# Side-chain changes in a minibinder against a MaoC-like protein

## The starting design and how it sits

The starting design is a helical minibinder of 82 residues, modelled against a MaoC-like domain-containing protein from Gemmataceae. The structures are predictions, and every effect on binding described here comes from calculation rather than experiment.

Target sequence: MSDETLDFEELDIGREWVSGERVVLADDVGAFADLTGDRNPVHLDPEFARTTPFRRCIAHGLLGLGLAGGLVWDALPVRPVALLGLREWNFRAPIFLGDVIRTRVTVQEKELQGRGRRGVVAWRVEILSQDGRVVQEGVMTMLIPTARRVANGQTTADAA

Starting binder sequence: SSEEERRRKFEALAEKTRRDLEAAAKSPNPKEEAMKVFRNFVKEFREIAGPGEATEEEEEAIDSLREQLMAIVKEAEERARQ

Modelled complex:
Amino acid sequence: MSDETLDFEELDIGREWVSGERVVLADDVGAFADLTGDRNPVHLDPEFARTTPFRRCIAHGLLGLGLAGGLVWDALPVRPVALLGLREWNFRAPIFLGDVIRTRVTVQEKELQGRGRRGVVAWRVEILSQDGRVVQEGVMTMLIPTARRVANGQTTADAA
Amino acid sequence: SSEEERRRKFEALAEKTRRDLEAAAKSPNPKEEAMKVFRNFVKEFREIAGPGEATEEEEEAIDSLREQLMAIVKEAEERARQ
Repeated sequence: MSDETLDFEELDIGREWVSGERVVLADDVGAFADLTGDRNPVHLDPEFARTTPFRRCIAHGLLGLGLAGGLVWDALPVRPVALLGLREWNFRAPIFLGDVIRTRVTVQEKELQGRGRRGVVAWRVEILSQDGRVVQEGVMTMLIPTARRVANGQTTADAA
Repeated sequence: SSEEERRRKFEALAEKTRRDLEAAAKSPNPKEEAMKVFRNFVKEFREIAGPGEATEEEEEAIDSLREQLMAIVKEAEERARQ
């Protein structure tokens, strides 16, 4: 029996999923700094961080977004083809090292494009800390398989 | 005083949490159990502290608990890869 993965047509507006939890490790921040070159001491140096309004090291904002991408992927009952865009992403609060995060993902909008060949879903994504506070949020748009798209490669002209 | 009561309750909670994290580290599912312990800590801390900010002493203890949690999770993830 195949995995019960939903397609575009099965997604209902307003339905939500919640990911598992992830502890944000110092090693994650170090690896992100190495990969991207963003070595701002507010992320890496506890003594420097104490001089900032945060008082402690914080994860890169973009690391939080990247972790959300992975958590969203694990939470969704779909197999997205591609991430198409981000809209209005907000960094509402810092993520401290040792924080436990998870995502809440809600179907906000859905649209058939390209004469029905493309299923585009806009997901409301919220990153929650261990106390339920939203630390980041915004919209991820994704290409989701449609029933017509997966049927042996055939495309119908009736999408017009 | 209410400040002394808060400090006493917090100290008891922090010590209990430290012990529970130690036990979680030795459990069959250290990562999952440690995260549950930490969630409970956050919930109970909010009941003690109310809507206000943590004191400096509380923040230092919370950071120590975060460090303990990170160590447990790191060790658990390393063992899962072997």

The binder lays its second and third helices across the target's strands and neighboring loops. From helix 2, Met35 rests against target Glu21, Arg22 and Val23, while Phe38 and Val42 reach the area around target Gln130. From helix 3, Leu69, Met70 and Val73 cover a largely nonpolar patch formed by target Val23, Leu25, Leu97 and Gly98. Salt bridges join binder Arg39, Asp63, Arg66 and Lys74 to target Glu21, Arg56, Asp99 and Asp27, respectively.

Each step changes the current lead, the best design so far, and is compared with it.

## Step 1: P28K

Binder Pro28 lies in a loop and has no lasting contact with the target. With lysine there, predicted binding is unchanged, and the change is not kept. Lys28 also makes no stable contact, which probably explains the indifference.

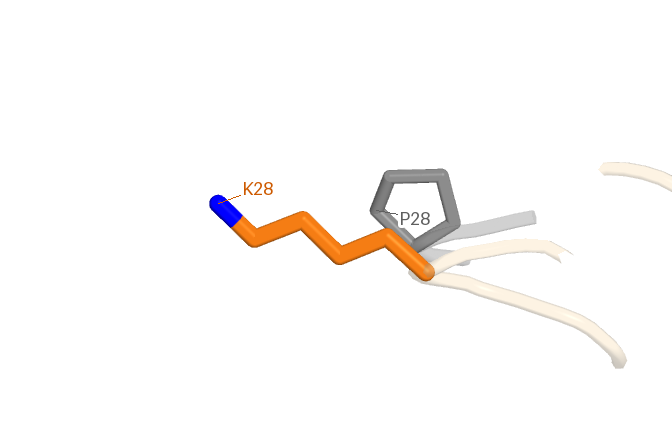
P28K, with the old side chain in gray and the new in orange; target residues, blue in the close-ups, are too distant to appear here. In every panel, a dashed line is a polar contact in that particular model; the text counts only contacts that most of the models share.

## Step 2: V42R

Val42, on binder helix 2, sits against target Gln130 and Asp131. The arginine variant is a far poorer predicted binder and is set aside. It cannot be placed reliably on the target. Although arginine could in principle pair with Asp131, there may be too little room for it.

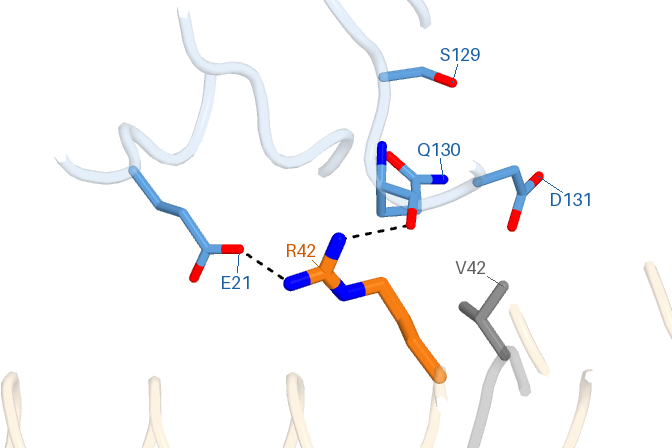
V42R beside target Glu21, Ser129, Gln130 and Asp131.

## Step 3: R39K + M70D

Binder Arg39 forms a salt bridge with target Glu21, and Met70 covers target Leu25, Leu97 and Gly98. Predicted affinity falls sharply when both are changed, so the starting design remains the lead. No dependable complex emerges. Lysine preserves the positive charge, whereas aspartate would bring charge onto a nonpolar patch; M70D is the likelier cause, but it is not tested alone.

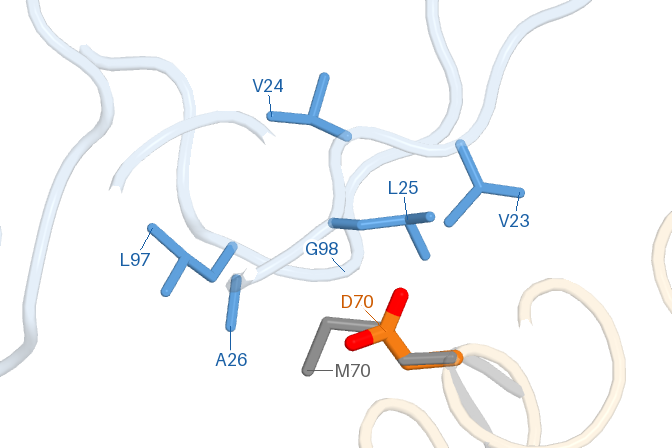
M70D, overlaid on the earlier design's pose, with target Val23, Leu25, Leu97 and Gly98.

## Step 4: L69R + E77D

On binder helix 3, Leu69 contacts target Val23, and Glu77 only grazes target Leu25. The pair is computed to be strongly unfavorable and is dropped. The binder's position becomes uncertain. Burying arginine beside a valine seems costlier than shortening a peripheral acid, though the effects cannot be separated.

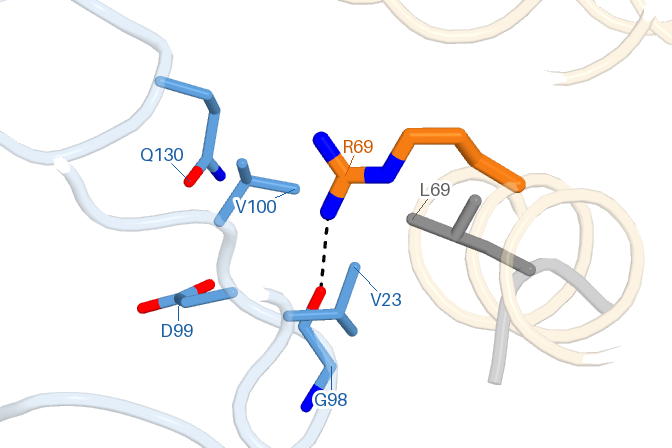
L69R near target Val23, Gly98, Asp99, Val100 and Gln130.

## Step 5: M35Q + M70R

Both binder methionines make nonpolar contacts, Met35 along target Glu21 to Val23 and Met70 with Leu25, Leu97 and Gly98. Predicted binding is greatly reduced, and neither change is retained. There is no trustworthy arrangement to inspect. Polar groups at either site could be responsible, since they must shed water to lie against nonpolar surface.

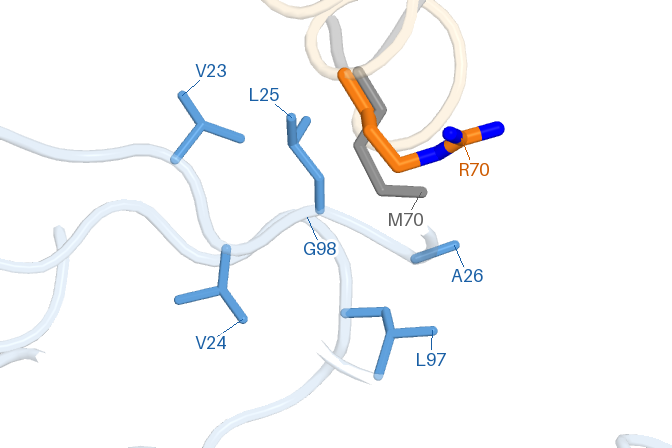
M70R, overlaid on the earlier design's pose, with target Val23, Leu25, Leu97 and Gly98.

## Step 6: E59N

Glu59, on binder helix 3, has no persistent partner on the target. Asparagine there lowers predicted affinity and is not adopted. The variant lacks a well-defined binding position, and the old contacts do not explain why. Weaker attraction to nearby target Arg56 and asparagine's low helix preference are both possibilities.

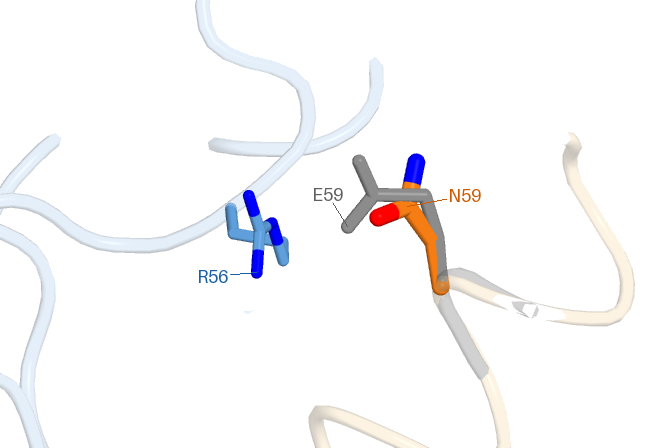
E59N, overlaid on the earlier design's pose, near target Arg56.

## Step 7: F38T + E60D

Binder Phe38 lies against target Val100 and Gln130, while Glu60 makes no regular contact. The variant is a much better predicted binder and becomes the current lead. Thr38 only brushes Val100, but Asp60 forms a salt bridge with target Arg56. Binder Met35 now reaches Val100, and binder Glu56 pairs with target Arg55. Removing the ring may let the helices settle differently while the acids engage the basic loop, but neither change can be credited alone.

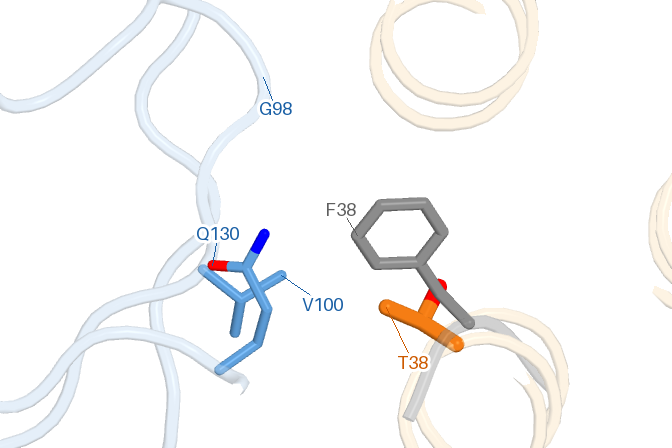
F38T with target Gly98, Val100 and Gln130.

## Step 8: D63S + E77I

Binder Asp63 lies against target Arg56 and forms a salt bridge with it; Glu77 is at the edge of target Leu25. Predicted affinity stays about level, and the lead stands. Ser63 keeps contact with Arg56 through a hydrogen bond, and Ile77 remains marginal. Charge at position 63 may be dispensable while Asp60 pairs with the same arginine.

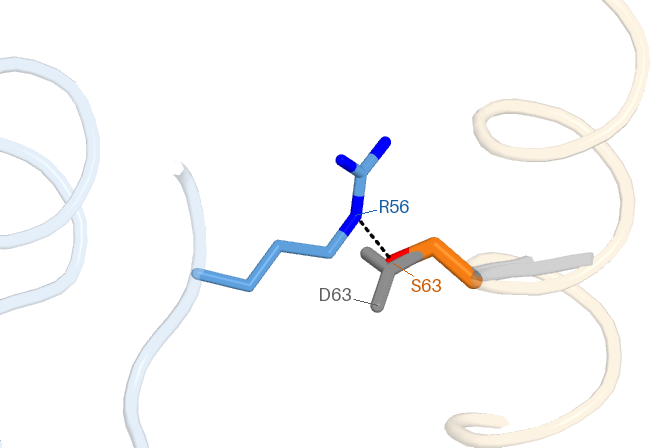
D63S next to target Arg56.

## Step 9: D63Q + V73L

These changes replace binder Asp63, a partner of target Arg56, and Val73, which spans target Val23 and Leu25. Predicted binding is reduced, and the pair is discarded. Gln63 touches Arg56 and hydrogen-bonds to the backbone of target Leu97. Leu73 keeps only Val23, and binder Lys74 no longer nestles against target Asp27. Since losing the charge at 63 was tolerated in step 8, a poorer fit of the longer side chains is the more plausible explanation.

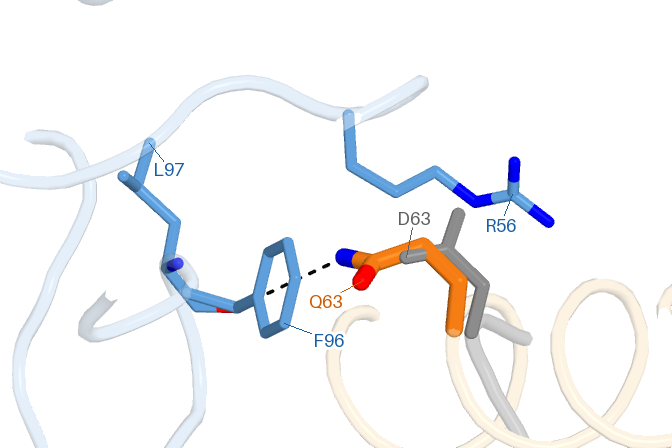
D63Q with target Arg56, Phe96 and Leu97.

## Step 10: M70V

Here binder Met70, over target Leu25, Leu97 and Gly98, is changed alone. Predicted affinity decreases steeply, so methionine stays. The valine variant finds no convincing placement. Nonpolar character is apparently not enough: a short, branched side chain probably cannot fill the space that methionine reaches. This also fits the earlier pairs containing aspartate or arginine here.

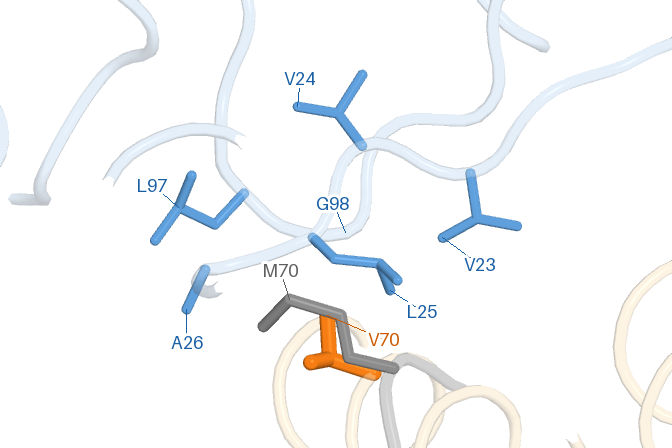
M70V amid target Val23, Val24, Leu25, Ala26, Leu97 and Gly98.

## Step 11: M35I

In the current lead, binder Met35 touches target Glu21, Val23 and Val100. Isoleucine improves predicted binding and is carried forward. It keeps Glu21 and Val23 but gives up Val100, so added contact does not explain the gain. A less flexible nonpolar side chain may cost less to immobilize against the strand.

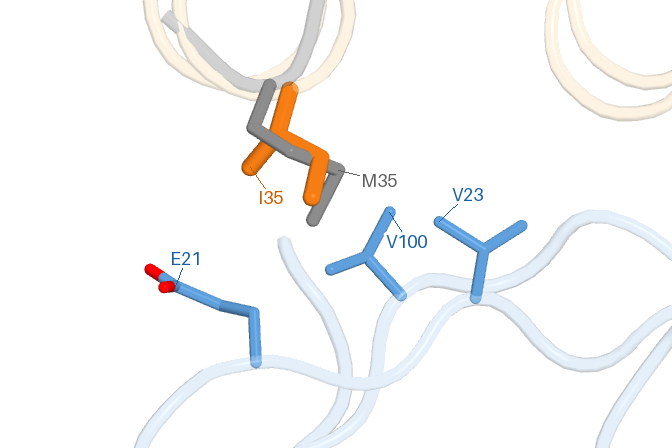
M35I with target Glu21, Val23 and Val100.

## Step 12: V42G

Binder Val42 still sits against target Gln130 and Asp131. Removing its side chain is computed to be favorable, and this variant takes the lead. Gly42 scarcely meets either residue, but its neighbors gain: binder Thr38 settles against target Val100, Arg39 against Glu21, and Arg46 forms a salt bridge with Asp131. Binder Lys74 loses some contact with target Asp27. Glycine probably lets helix 2 approach more closely, consistent with the result for arginine in step 2.

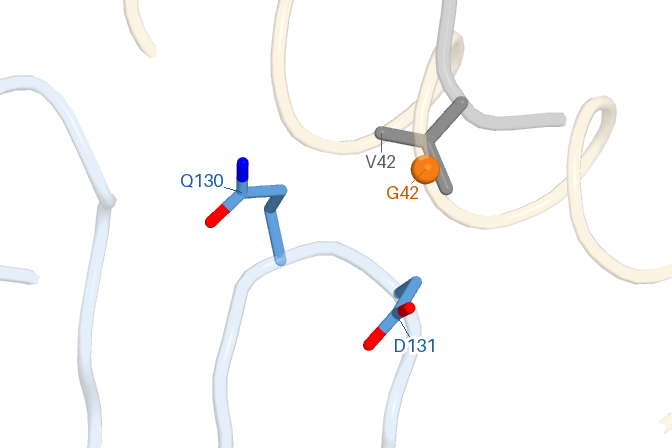
V42G opposite target Gln130 and Asp131.

## Step 13: R46Y + K74R

Binder Arg46 pairs with target Asp131 and lies alongside the like-charged Arg133; Lys74 pairs with target Asp27. The result is a poorer predicted binder, and the lead is retained. Tyr46 and Arg74 make only glancing contact with their respective aspartates. The loss of both salt bridges is a likely reason, although their shares are unknown.

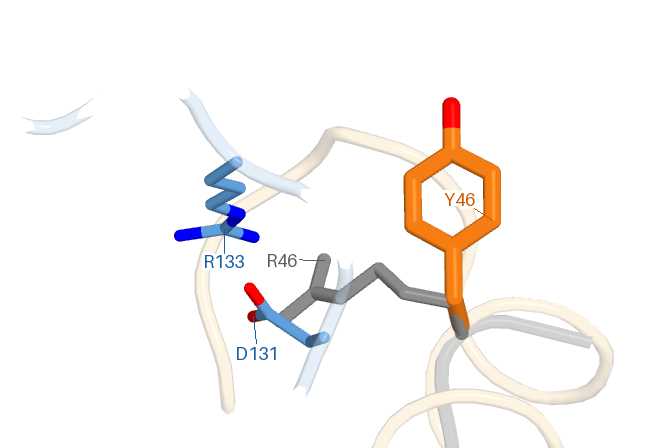
R46Y with target Asp131 and Arg133.

## Step 14: E59D + L69V

Binder Glu59 now skims target Arg56, and Leu69 rests on target Val23. Shortening both leaves predicted binding essentially unchanged, and the pair is not taken up. Asp59 makes a hydrogen bond with Arg56 involving backbone, Val69 keeps Val23, and the bridge from binder Lys74 to target Asp27 disappears. Preserving each residue's chemical character may suffice, or small gains and losses may cancel.

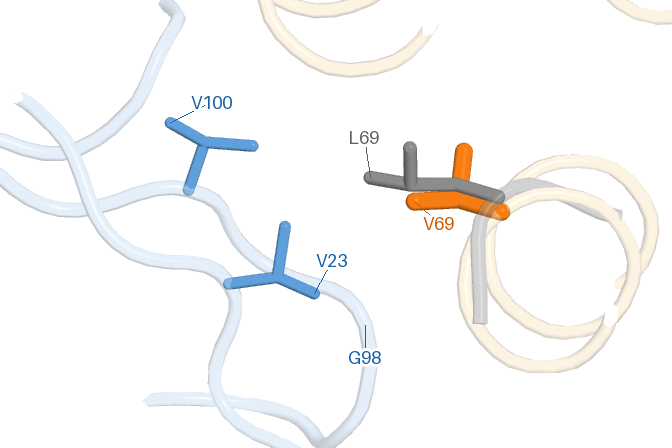
L69V near target Val23, Gly98 and Val100.

## Step 15: T38M + E59M

Binder Thr38 contacts target Val100 and Gln130, whereas Glu59 only just reaches target Arg56. With methionine at both, predicted affinity increases, giving a new lead. Met38 touches its neighbors only lightly, but Met59 lies against Arg56 and target Phe96. Binder Asp63 loses close packing with Arg56 while keeping its salt bridge. Nonpolar contact at 59 is a plausible source of the gain, though it is not isolated from T38M.

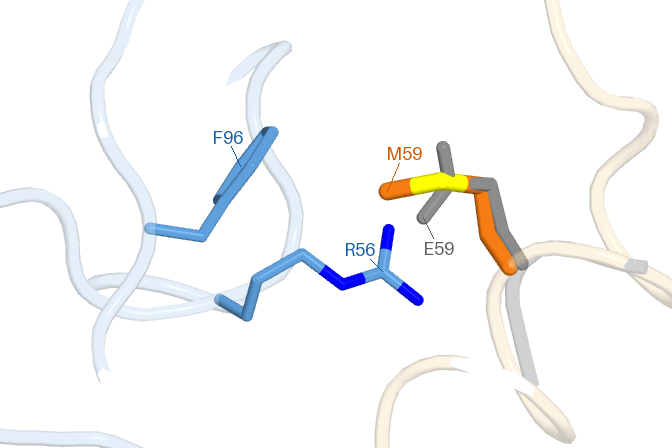
E59M with target Arg56 and Phe96.

## Step 16: R66L

Binder Arg66 lies over target Phe96 and Gly98 and pairs with Asp99, despite being near the positive Arg56. Leucine gives lower predicted affinity and is not kept. It retains only Gly98, although binder Met59 gains a backbone hydrogen bond with Arg56. Arginine's reach and its salt bridge seem to outweigh any repulsion.

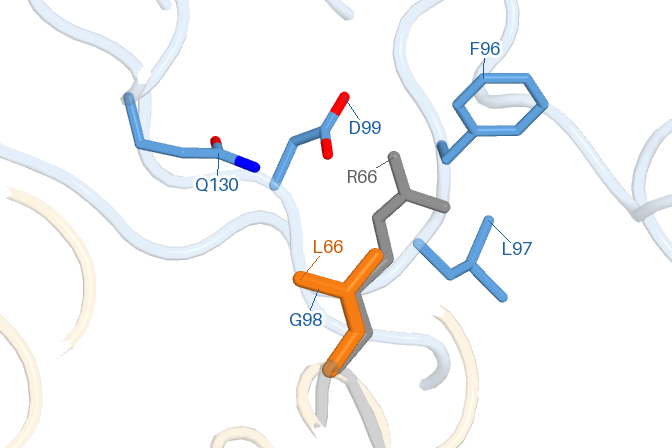
R66L among target Phe96, Leu97, Gly98, Asp99 and Gln130.

## Step 17: G42E

Binder Gly42 has only faint contact with target Gln130 and Asp131. Glutamate is computed to be highly unfavorable, so glycine remains. Glu42 touches and hydrogen-bonds to Gln130, but binder Arg39 loses target Arg102, and the bridges from binder Arg46 to target Asp131 and binder Glu53 to target Arg133 both break. As with arginine, bulk here probably holds the helix away, and a negative charge near Asp131 may add to the cost.

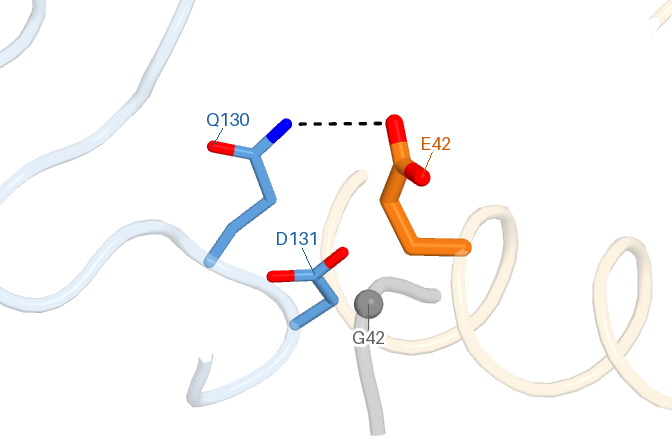
G42E facing target Gln130 and Asp131.

## Step 18: R39E + D60Y

Binder Arg39 pairs with target Glu21 and touches Gln130 and the like-charged Arg102; Asp60 pairs with target Arg56. Predicted binding is reduced, and both changes are left out. Glu39 gains a bridge to Arg102 but sits against the negative Glu21, and both it and binder Met38 contact target Val100. Tyr60 hardly reaches Arg56. Reversing the charge at 39 seems to exchange one repulsion for another, while position 60 loses its bridge; either could account for the decline.

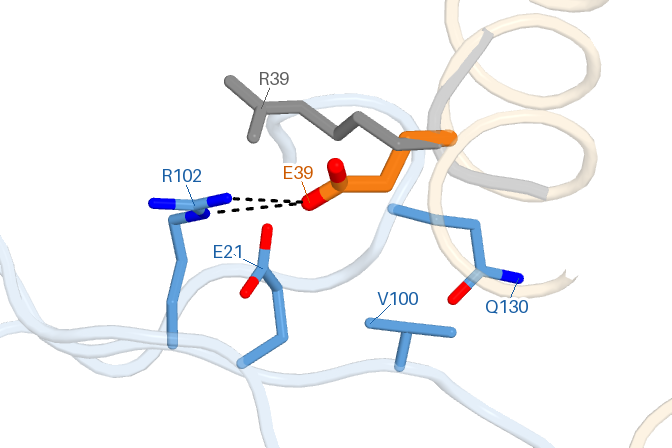
R39E with target Glu21, Val100, Arg102 and Gln130.

## The resulting design

The best design is the lead from step 15, which differs from the start by M35I + F38M + V42G + E59M + E60D. It is a far better predicted binder than the starting design, and its interface is modelled with confidence.

Final binder sequence: SSEEERRRKFEALAEKTRRDLEAAAKSPNPKEEAIKVMRNFGKEFREIAGPGEATEEEMDAIDSLREQLMAIVKEAEERARQ

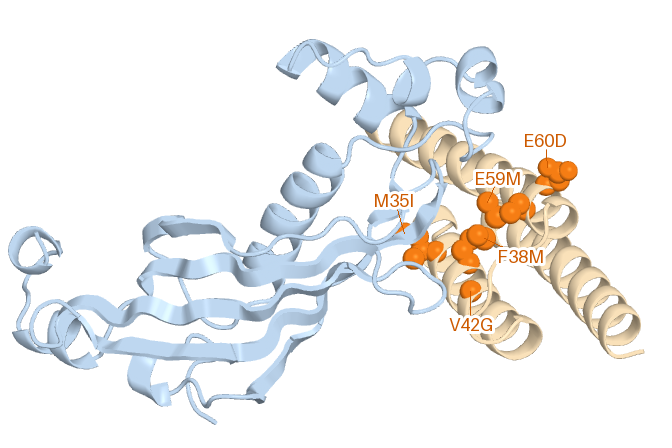
The whole final complex, with the target in pale blue, the binder in pale orange and side chains that differ from the start as orange spheres.

## What the target wants from a binder

The predictions favor nonpolar side chains over target Val23, Leu25, Leu97 and Gly98: isoleucine at binder position 35, methionine at 70, valine at 73, and leucine or perhaps valine at 69. Shortening Met70 to valine is costly, and every variant placing charge at 69 or 70 fares badly, though each carries a second change.

On helix 2, the predictions favor glycine at 42 and disfavor long, charged side chains there. This appears to let binder Arg39 and Arg46 sit against target Glu21 and Asp131, while the loop from binder Pro51 to Glu53 engages target Arg133. Threonine or methionine at 38 appears in improved designs, but only in paired changes.

Around target Arg55 and Arg56, the favored arrangement has acids at binder positions 56, 60 and 63, with serine apparently tolerated at 63. Methionine at 59 reaches target Phe96, and arginine at 66 pairs with target Asp99; asparagine at 59 and leucine at 66 are best avoided. Throughout, the predictions disfavor a new local contact that comes at the expense of neighboring salt bridges.